Scientist: The target is glutaredoxin, with this sequence: MNTIVLYTNGGQESDRCRDLLISLNGEFLEYQLDEDFNDRQFRSEFGERAEYPQVAVGYEHIGGLKETLHYLKEEGLI

The starting binder is a nanobody, numbered sequentially along its chain: EVQLLESGGGEVQPGGSLRLSCAASGFTFSRKIMSWYRQAPGKQREWVSVIWSTGSTYYAESVKGRFTISRDNAKNTLYLQMSSLRAEDTAVYYCAKPPFGSHDPYDGGNYYWGQGTLVTVKP

Modelled complex:
């Protein structure tokens, strides 16, 4: 089973994505902007136009909240 | 700055019990996975246990049923309750947090580590 990794800032979509993963009793790693990484590291990983939050499964980038919801539906977890 | 401070180590007889604590600061403790590792003299550091932010726990086979990991998010403290201790449990025990970029909760490569606390189980 590949690990879900969540990259957040202080924004509402980041909070919603975290709450989504918590509501599913999900096992996930969370990294927070200005605590675990800075914006340059984020842009290096996800691209210059990337928005918060970002979710990865293993080393595969899934995307933001919308993409995470689609992933979870396709996996039968919601 | 991430700081992890282990305590509670000491000498104990076989079959005895100890409770280790790890005071954490410099990060949002409640949102992070936390682990215990240990290192016996002359051996590589090995994973012991992990607790996920949502409360799920996992253990190395060698300690399963004898050790219990727990956390108190209000106190920013990680615990390891050890019971039925054996000579092979003698090691320095480390509290650990994965760094940015880690995607494997069981690979302790570039983790943040505390100073360690020594547990000695007498022969």
């Amino acid at each position: 089973m590949n690990t879900i990794v969540l990259y957040t800032n202080g924004g509402q979509e980041s909070d919603r994505c975290r709450d989504l993963l918590i509501s599913l009793n999900g096992e996930f790693l969370e990294y927070q902007l200005d605590e675990d990484f800075n914006d340059r590291q984020f842009r290096s990983e996800f691209g210059e136009r990337a928005e918060y939050p970002q979710v990865a499964v293993g080393y595969e980038h899934i995307g933001g909240l919308k993409e995470t919801l689609h992933y979870l539906k396709e996996e039968g977890l919601i | 700055e991430v700081q992890l401070l282990e305590s509670g180590g000491g000498e104990v007889q076989p079959g005895g019990s100890l409770r280790l604590s790890c005071a954490a600061s410099g990060f949002t403790f409640s949102r992070k996975i936390m682990s215990w590792y240990r290192q016996a003299p002359g051996k590589q550091r090995e994973w012991v246990s992990v607790i996920w932010s949502t409360g799920s726990t996992y253990y190395a086979e060698s300690v399963k049923g004898r050790f219990t990991i727990s956390r108190d998010n209000a106190k920013n403290t990680l615990y390891l309750q050890m019971s039925s201790l054996r000579a092979e449990d003698t090691a320095v025990y480390y509290c650990a947090k994965p760094p940015f970029g880690s995607h494997d909760p069981y690979d302790g490569g570039n983790y943040y580590w505390g100073q360690g606390t020594l547990v000695t189980v007498k022969p």

Colleague: All the structures and binding effects we discuss are predicted by computation, and none is measured.

Scientist: The first trial is Trp52Asn, in the binder's CDR2, where the tryptophan lies against the target's Thr3, Glu27 and Phe28. In what direction, if any, would it move binding?

Colleague: Sharply downward, in the prediction. The variant has no reliable placement on the target, so its contacts are unknown. A small polar asparagine probably cannot cover the surface that the broad indole ring does. The starting design remains the parent, the best so far, on which the next mutation is made.

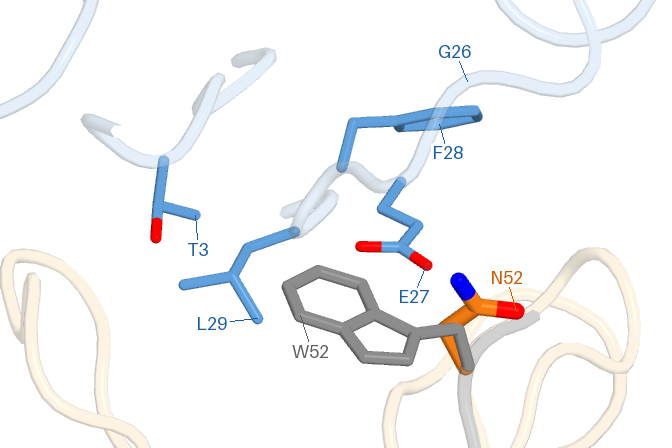
Trp52Asn is overlaid on the parent's pose, with the old side chain gray, the new one orange and target residues, including Thr3, Glu27 and Phe28, blue. Only one of the repeated predictions is pictured each time, with dashes for its possible hydrogen bonds; the text follows the consensus of the predictions, so the two can differ.

Scientist: In CDR1, the binder's Phe27 rests against the target's Glu35. Would Phe27Asn disrupt binding?

Colleague: Yes, predicted binding is weaker, and the parent stays. No dependable complex emerges. The phenyl ring may both cover the glutamate's carbon chain and support the shape of CDR1, jobs that suit asparagine poorly.

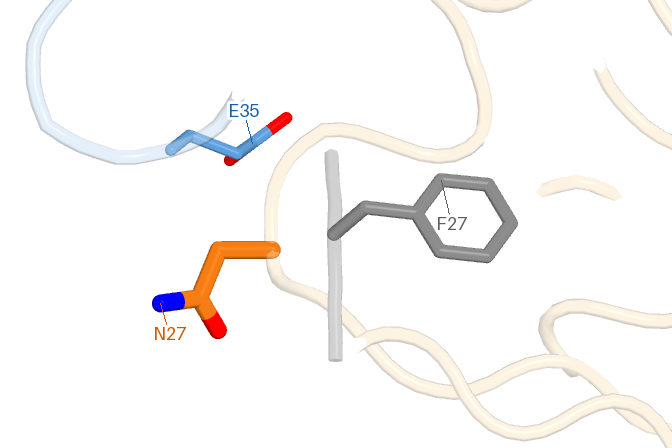
Phe27Asn is superimposed on the parent's pose beside target Glu35.

Scientist: Phe27His puts a different ring next to target Glu35. Does that variant bind less or more avidly than the parent?

Colleague: Less avidly, by the prediction, so phenylalanine stays. The bound arrangement is again uncertain. Histidine is smaller and more polar, which suggests that an aromatic ring alone is not enough here.

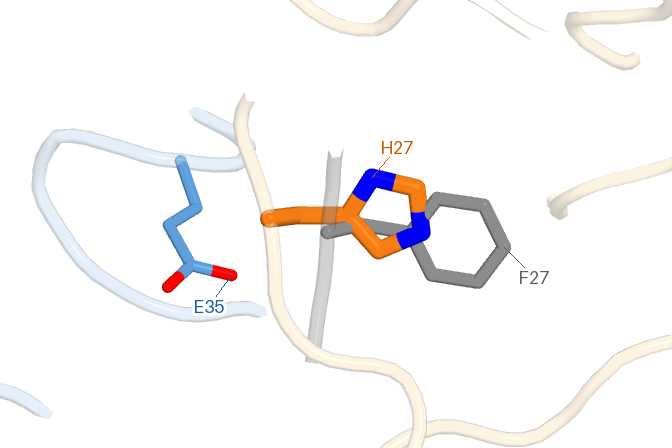
Phe27His is shown with target Glu35.

Scientist: The binder's Asp104, in CDR3, has no lasting contact with the target. How does Asp104Ser alter the interaction?

Colleague: The modelled interaction is enhanced, and this variant becomes the parent. Serine only grazes the target's Leu29, which hardly explains the gain. Removing a negative charge may help, since the target carries several acidic residues at this site.

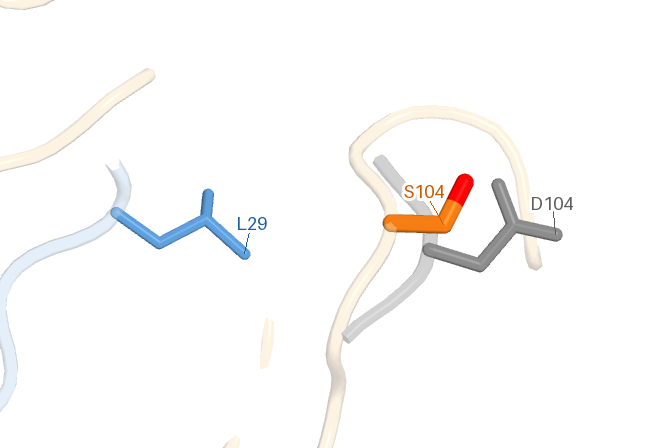
Asp104Ser appears near target Leu29.

Scientist: Nearby in CDR3, Ser102 hydrogen-bonds through its backbone to the target's Tyr31. Which way, if at all, would Ser102Gly move binding?

Colleague: Far downward, as computed, so serine is kept. The variant finds no convincing position on the target. Glycine could in principle make the same backbone bond, but its flexibility may leave the loop less ready to form it.

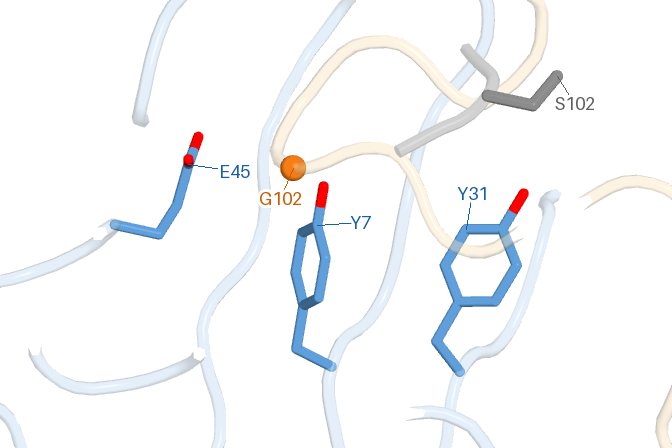
Ser102Gly is laid over the parent's pose with target Tyr7, Tyr31 and Glu45.

Scientist: Back in CDR1, Phe27Arg replaces the ring touching target Glu35 with a positive side chain. Would that disrupt binding?

Colleague: Yes, severely, according to the prediction, and the parent is unchanged. A salt bridge looks plausible on paper, but there is no trustworthy structure to support one. Together with asparagine and histidine, arginine suggests that this position needs hydrophobic bulk more than a polar partner for the glutamate.

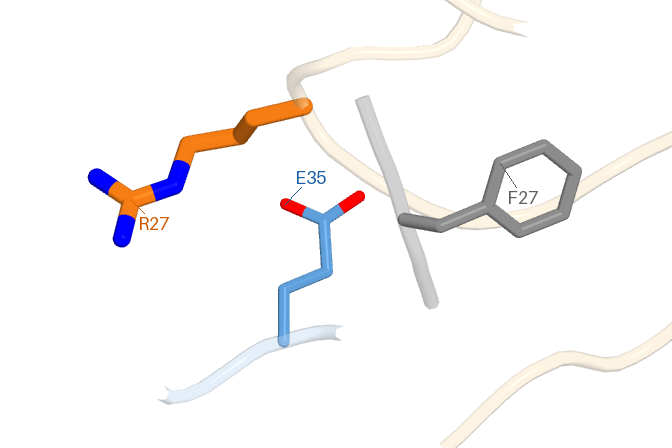
Phe27Arg is overlaid on the parent's pose next to target Glu35.

Scientist: His103 in CDR3 sits against the target's Val5, Gly58 and Tyr59, and hydrogen-bonds to its Tyr7 and the backbone of Gly58. Does the His103Gly variant bind less or more avidly?

Colleague: Much less avidly, in the model, so histidine stays. The complex cannot be placed with confidence. Deleting the side chain presumably gives up its packing and hydrogen bonds, and may loosen the loop too.

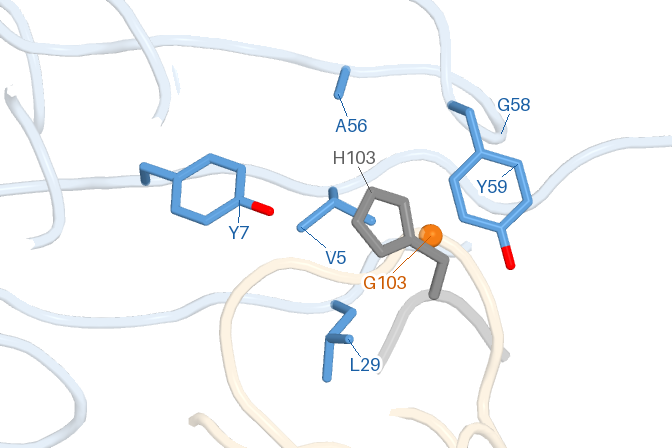
His103Gly is shown among target residues including Val5, Tyr7, Gly58 and Tyr59.

Scientist: Ser102Ile changes the CDR3 serine whose backbone bonds to target Tyr31. Tell me how it alters the interaction.

Colleague: The predicted interaction is greatly diminished, and the parent stands. No clear binding mode emerges, though a branched hydrophobic side chain may crowd the loop. With glycine also faring badly, serine's small size and hydroxyl seem to suit this spot.

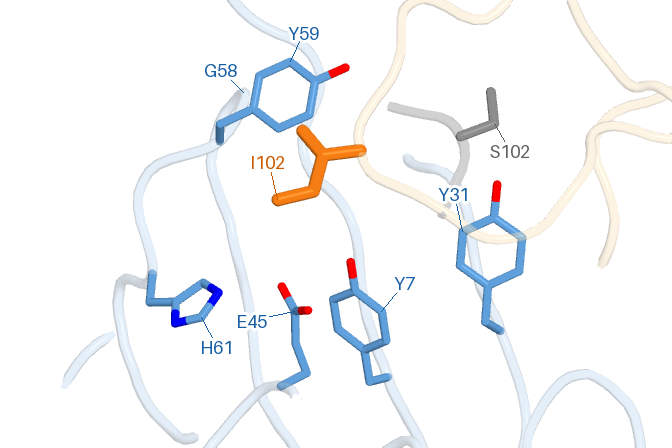
Ser102Ile is set on the parent's pose near target residues including Tyr7, Tyr31 and Tyr59.

Scientist: Tyr58 in the binder's CDR2 leans on the target's Glu27 and hydrogen-bonds to it. In what direction, if any, would Tyr58Ile move binding?

Colleague: Downward, by the calculation, so tyrosine is retained. Isoleucine keeps no consistent contact with the target. It is shorter and has no hydroxyl to offer the carboxylate, which probably accounts for the loss.

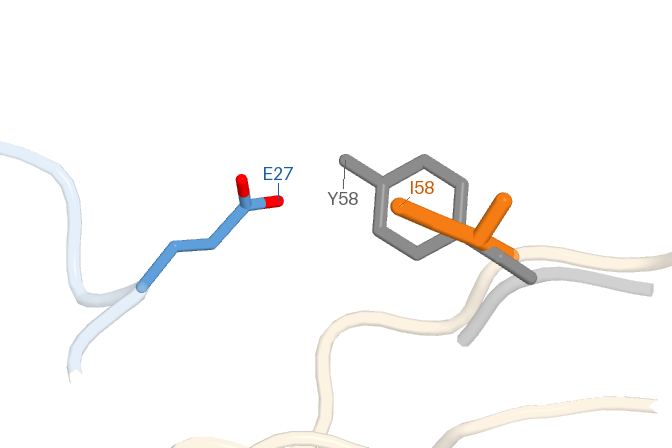
Tyr58Ile appears beside target Glu27.

Scientist: Gly101 in CDR3 just brushes the target's Tyr31. Would Gly101Ile disrupt binding?

Colleague: Yes, a large loss is predicted, and glycine stays. There is no reliable complex to inspect. Isoleucine branches close to the backbone, so it may resist the turn this loop needs or crowd its neighbours.

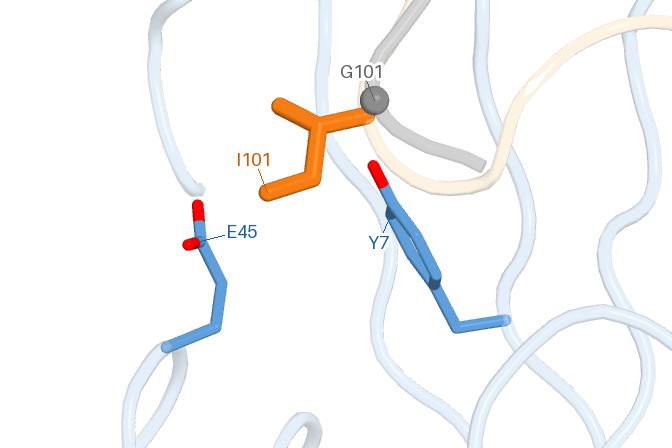
Gly101Ile is drawn with target Tyr7 and Glu45.

Scientist: Arg31 in CDR1 contacts the target's Glu30 and Arg18, which brings two positive charges close together. Is the Arg31Lys variant a less or more avid binder?

Colleague: Far less avid, as modelled, so arginine remains. Its position on the target is unresolved. Lysine keeps the positive charge but lacks the flat guanidinium group, so it may retain the repulsion while losing the packing that offsets it.

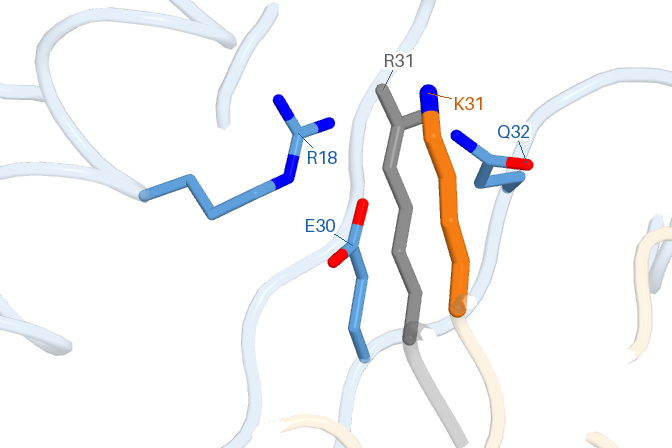
Arg31Lys is shown with target Arg18, Glu30 and Gln32.

Scientist: Pro99 in CDR3 makes a backbone hydrogen bond to the target's Tyr31. How does Pro99Lys alter the interaction?

Colleague: It is predicted to strengthen it, and Lys99 joins Ser104 in the new parent. The backbone bond persists, and the binder's neighbouring Pro98 now settles against target Leu29. The lysine shows no salt bridge, so the benefit may come from freeing the backbone from proline's constraint, or from general attraction to an acidic surface.

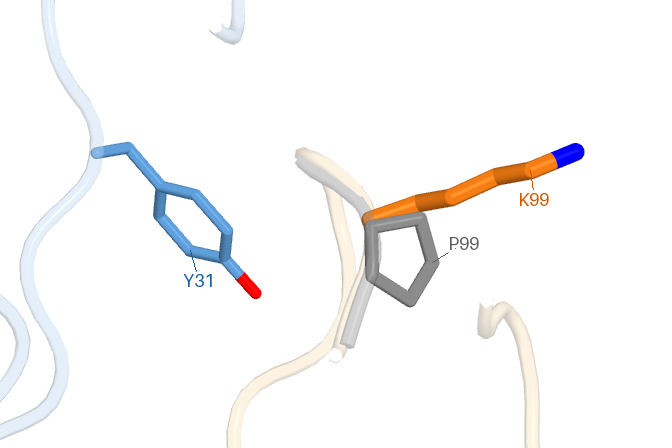
Pro99Lys appears next to target Tyr31.

Scientist: In this parent, the binder's His103 still touches target Val5, Gly58 and Tyr59 and bonds to Tyr7 and Gly58. Which way, if any, would His103Leu move binding?

Colleague: Neither way; predicted binding stays about level, and the parent is kept. Leucine rests against target Tyr59 alone, without the hydrogen bonds. Perhaps hydrophobic contact compensates, or those bonds are worth little more than the bonds to water they replace.

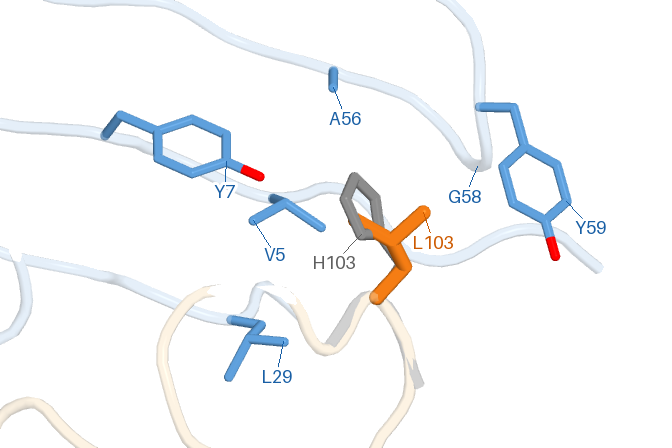
His103Leu is drawn with target residues including Val5, Tyr7, Gly58 and Tyr59.

Scientist: Would His103Gly, removing that same side chain from the current parent, disrupt binding?

Colleague: Yes, computed binding falls in this background too, so histidine stays. Glycine makes only glancing contact with the target's Thr3, Val5 and Leu29. Set beside leucine, it suggests that filling the space by target Tyr59 matters more than the particular hydrogen bonds.

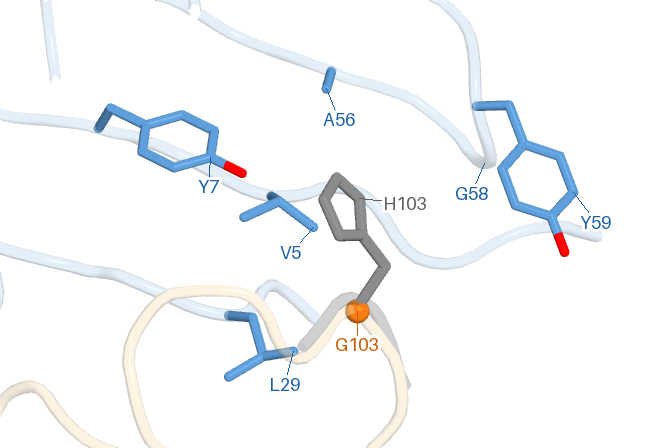
His103Gly is shown near target residues including Val5, Leu29 and Tyr59.

Scientist: Phe27His also comes up on this parent, replacing the CDR1 ring that meets target Glu35. Does the variant bind less or more avidly?

Colleague: Less avidly again, in the prediction, and it is set aside. Histidine scarcely reaches Glu35. The binder's Thr28 also loses its hydrogen bonds to that glutamate, and its Arg31 loses contact with target Glu30. This supports the idea that phenylalanine positions the surrounding stretch of CDR1.

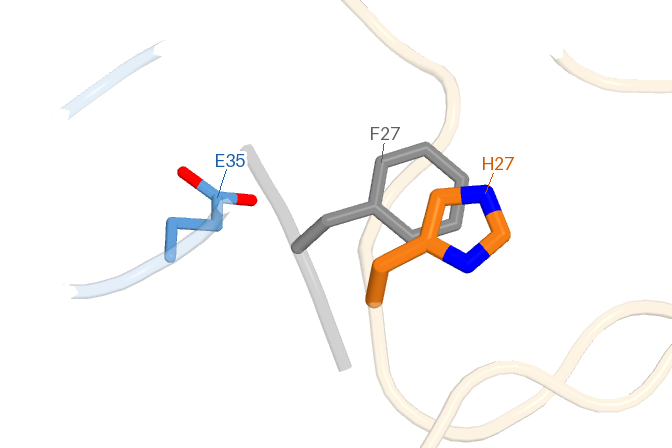
Phe27His is drawn beside target Glu35.

Scientist: Ser56 in CDR2 lies against the target's Glu27. Tell me how Ser56His alters the interaction.

Colleague: It leaves the predicted strength essentially unaltered, so serine stays. Histidine touches target Asn25 and Glu27, hydrogen-bonding to the backbone of the first and to the second, while the binder's Pro98 loses its contact with target Leu29. That loss, or the cost of stripping water from polar groups, may cancel the new bonds.

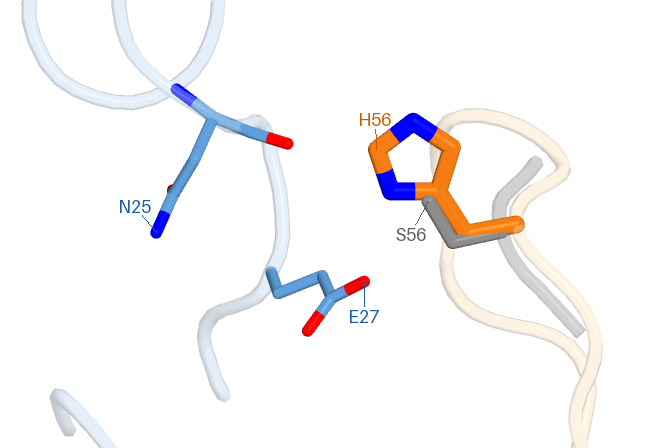
Ser56His appears with target Asn25 and Glu27.

Scientist: Ile33 in CDR1 only skims the target's Leu29 in this parent. In what direction, if any, would Ile33Val move binding?

Colleague: Upward, as computed, and this variant becomes the parent. Although smaller, valine fits properly against Leu29. Next door, the binder's Lys32 trades its packing against target Glu30 for a hydrogen bond to that residue's backbone. Trimming one carbon may let this stretch of the loop seat better.

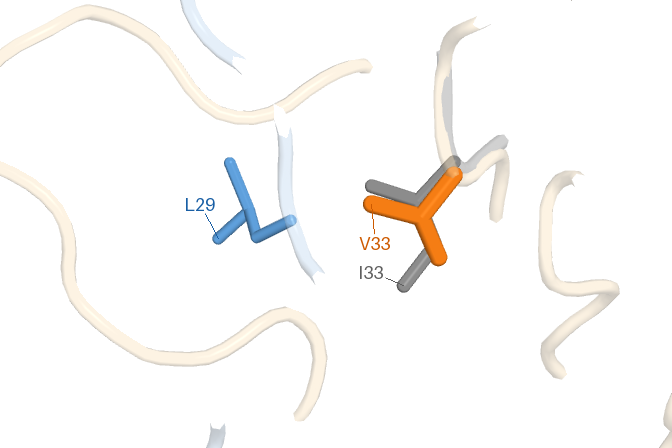
Ile33Val is shown beside target Leu29.

Scientist: Phe100 in CDR3 nestles among the target's Tyr7, Tyr31, Phe37 and Gln41. Would Phe100Arg disrupt binding?

Colleague: Yes, binding is expected to weaken, so phenylalanine stays. Arginine still meets target Phe37 and Gln41 and gains a salt bridge to Glu45, but loses both tyrosines. The binder's Lys32 reverts from bonding with target Glu30 to resting against it, and Pro98 comes away from target Leu29. The charge pair apparently cannot repay the loss of a ring in this aromatic cluster.

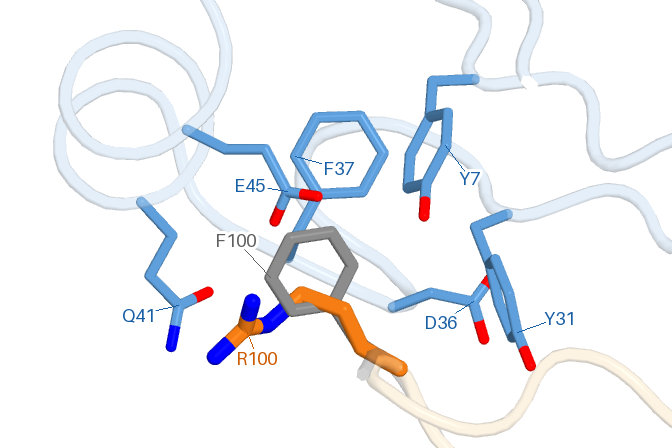
Phe100Arg is drawn among target residues including Tyr7, Tyr31, Phe37, Gln41 and Glu45.

Scientist: Gly101Pro replaces the CDR3 glycine that lightly touches target Tyr31. Does this variant bind less or more avidly than the parent?

Colleague: About equally, by the prediction, and the parent is retained. Proline makes the same faint contact. Glycine's flexibility therefore seems dispensable, and the compact proline ring may fit a turn that isoleucine does not.

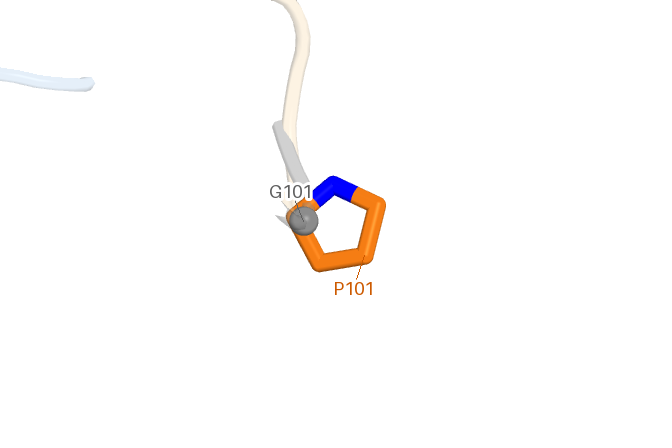
Gly101Pro is shown with no target residue near enough to draw.

Scientist: Which design is best overall?

Colleague: The one carrying Ile33Val/Pro99Lys/Asp104Ser, which has a confidently modelled interface and is predicted to bind far better than the start. Its sequence is: EVQLLESGGGEVQPGGSLRLSCAASGFTFSRKVMSWYRQAPGKQREWVSVIWSTGSTYYAESVKGRFTISRDNAKNTLYLQMSSLRAEDTAVYYCAKPKFGSHSPYDGGNYYWGQGTLVTVKP

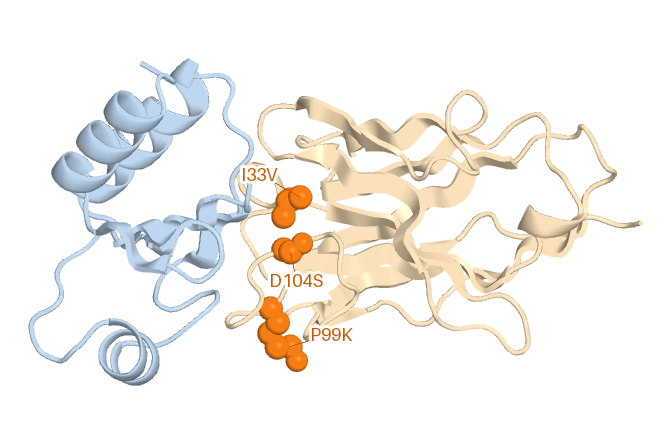
The whole final complex shows the target in pale blue and the binder in pale orange, with the Ile33Val/Pro99Lys/Asp104Ser side chains as orange spheres.

Scientist: What does this target want from a binder?

Colleague: The predictions favor aromatic side chains in all three binder loops: Phe27 against target Glu35, Trp52 across target Thr3, Glu27 and Phe28, Tyr58 bonding to target Glu27, and Phe100 in the target's aromatic cluster. They also favor arginine over lysine at binder position 31, and a substantial side chain, histidine or leucine, at 103. The binder's Lys32 and Lys97 form salt bridges with the target's acidic Glu35 and Asp36 patch, though no trial tests them.

The predicted gains lie beside these anchors: the smaller valine at 33, lysine in place of proline at 99, and neutral serine in place of aspartate at 104. The CDR3 backbone bonds to target Tyr31, and that loop does best with serine at 102 and glycine or proline at 101.

The predictions argue against isoleucine at 101 or 102, glycine at 102 or 103, and trading the aromatic anchors for smaller or charged residues, even where an acidic target residue seems to invite an arginine.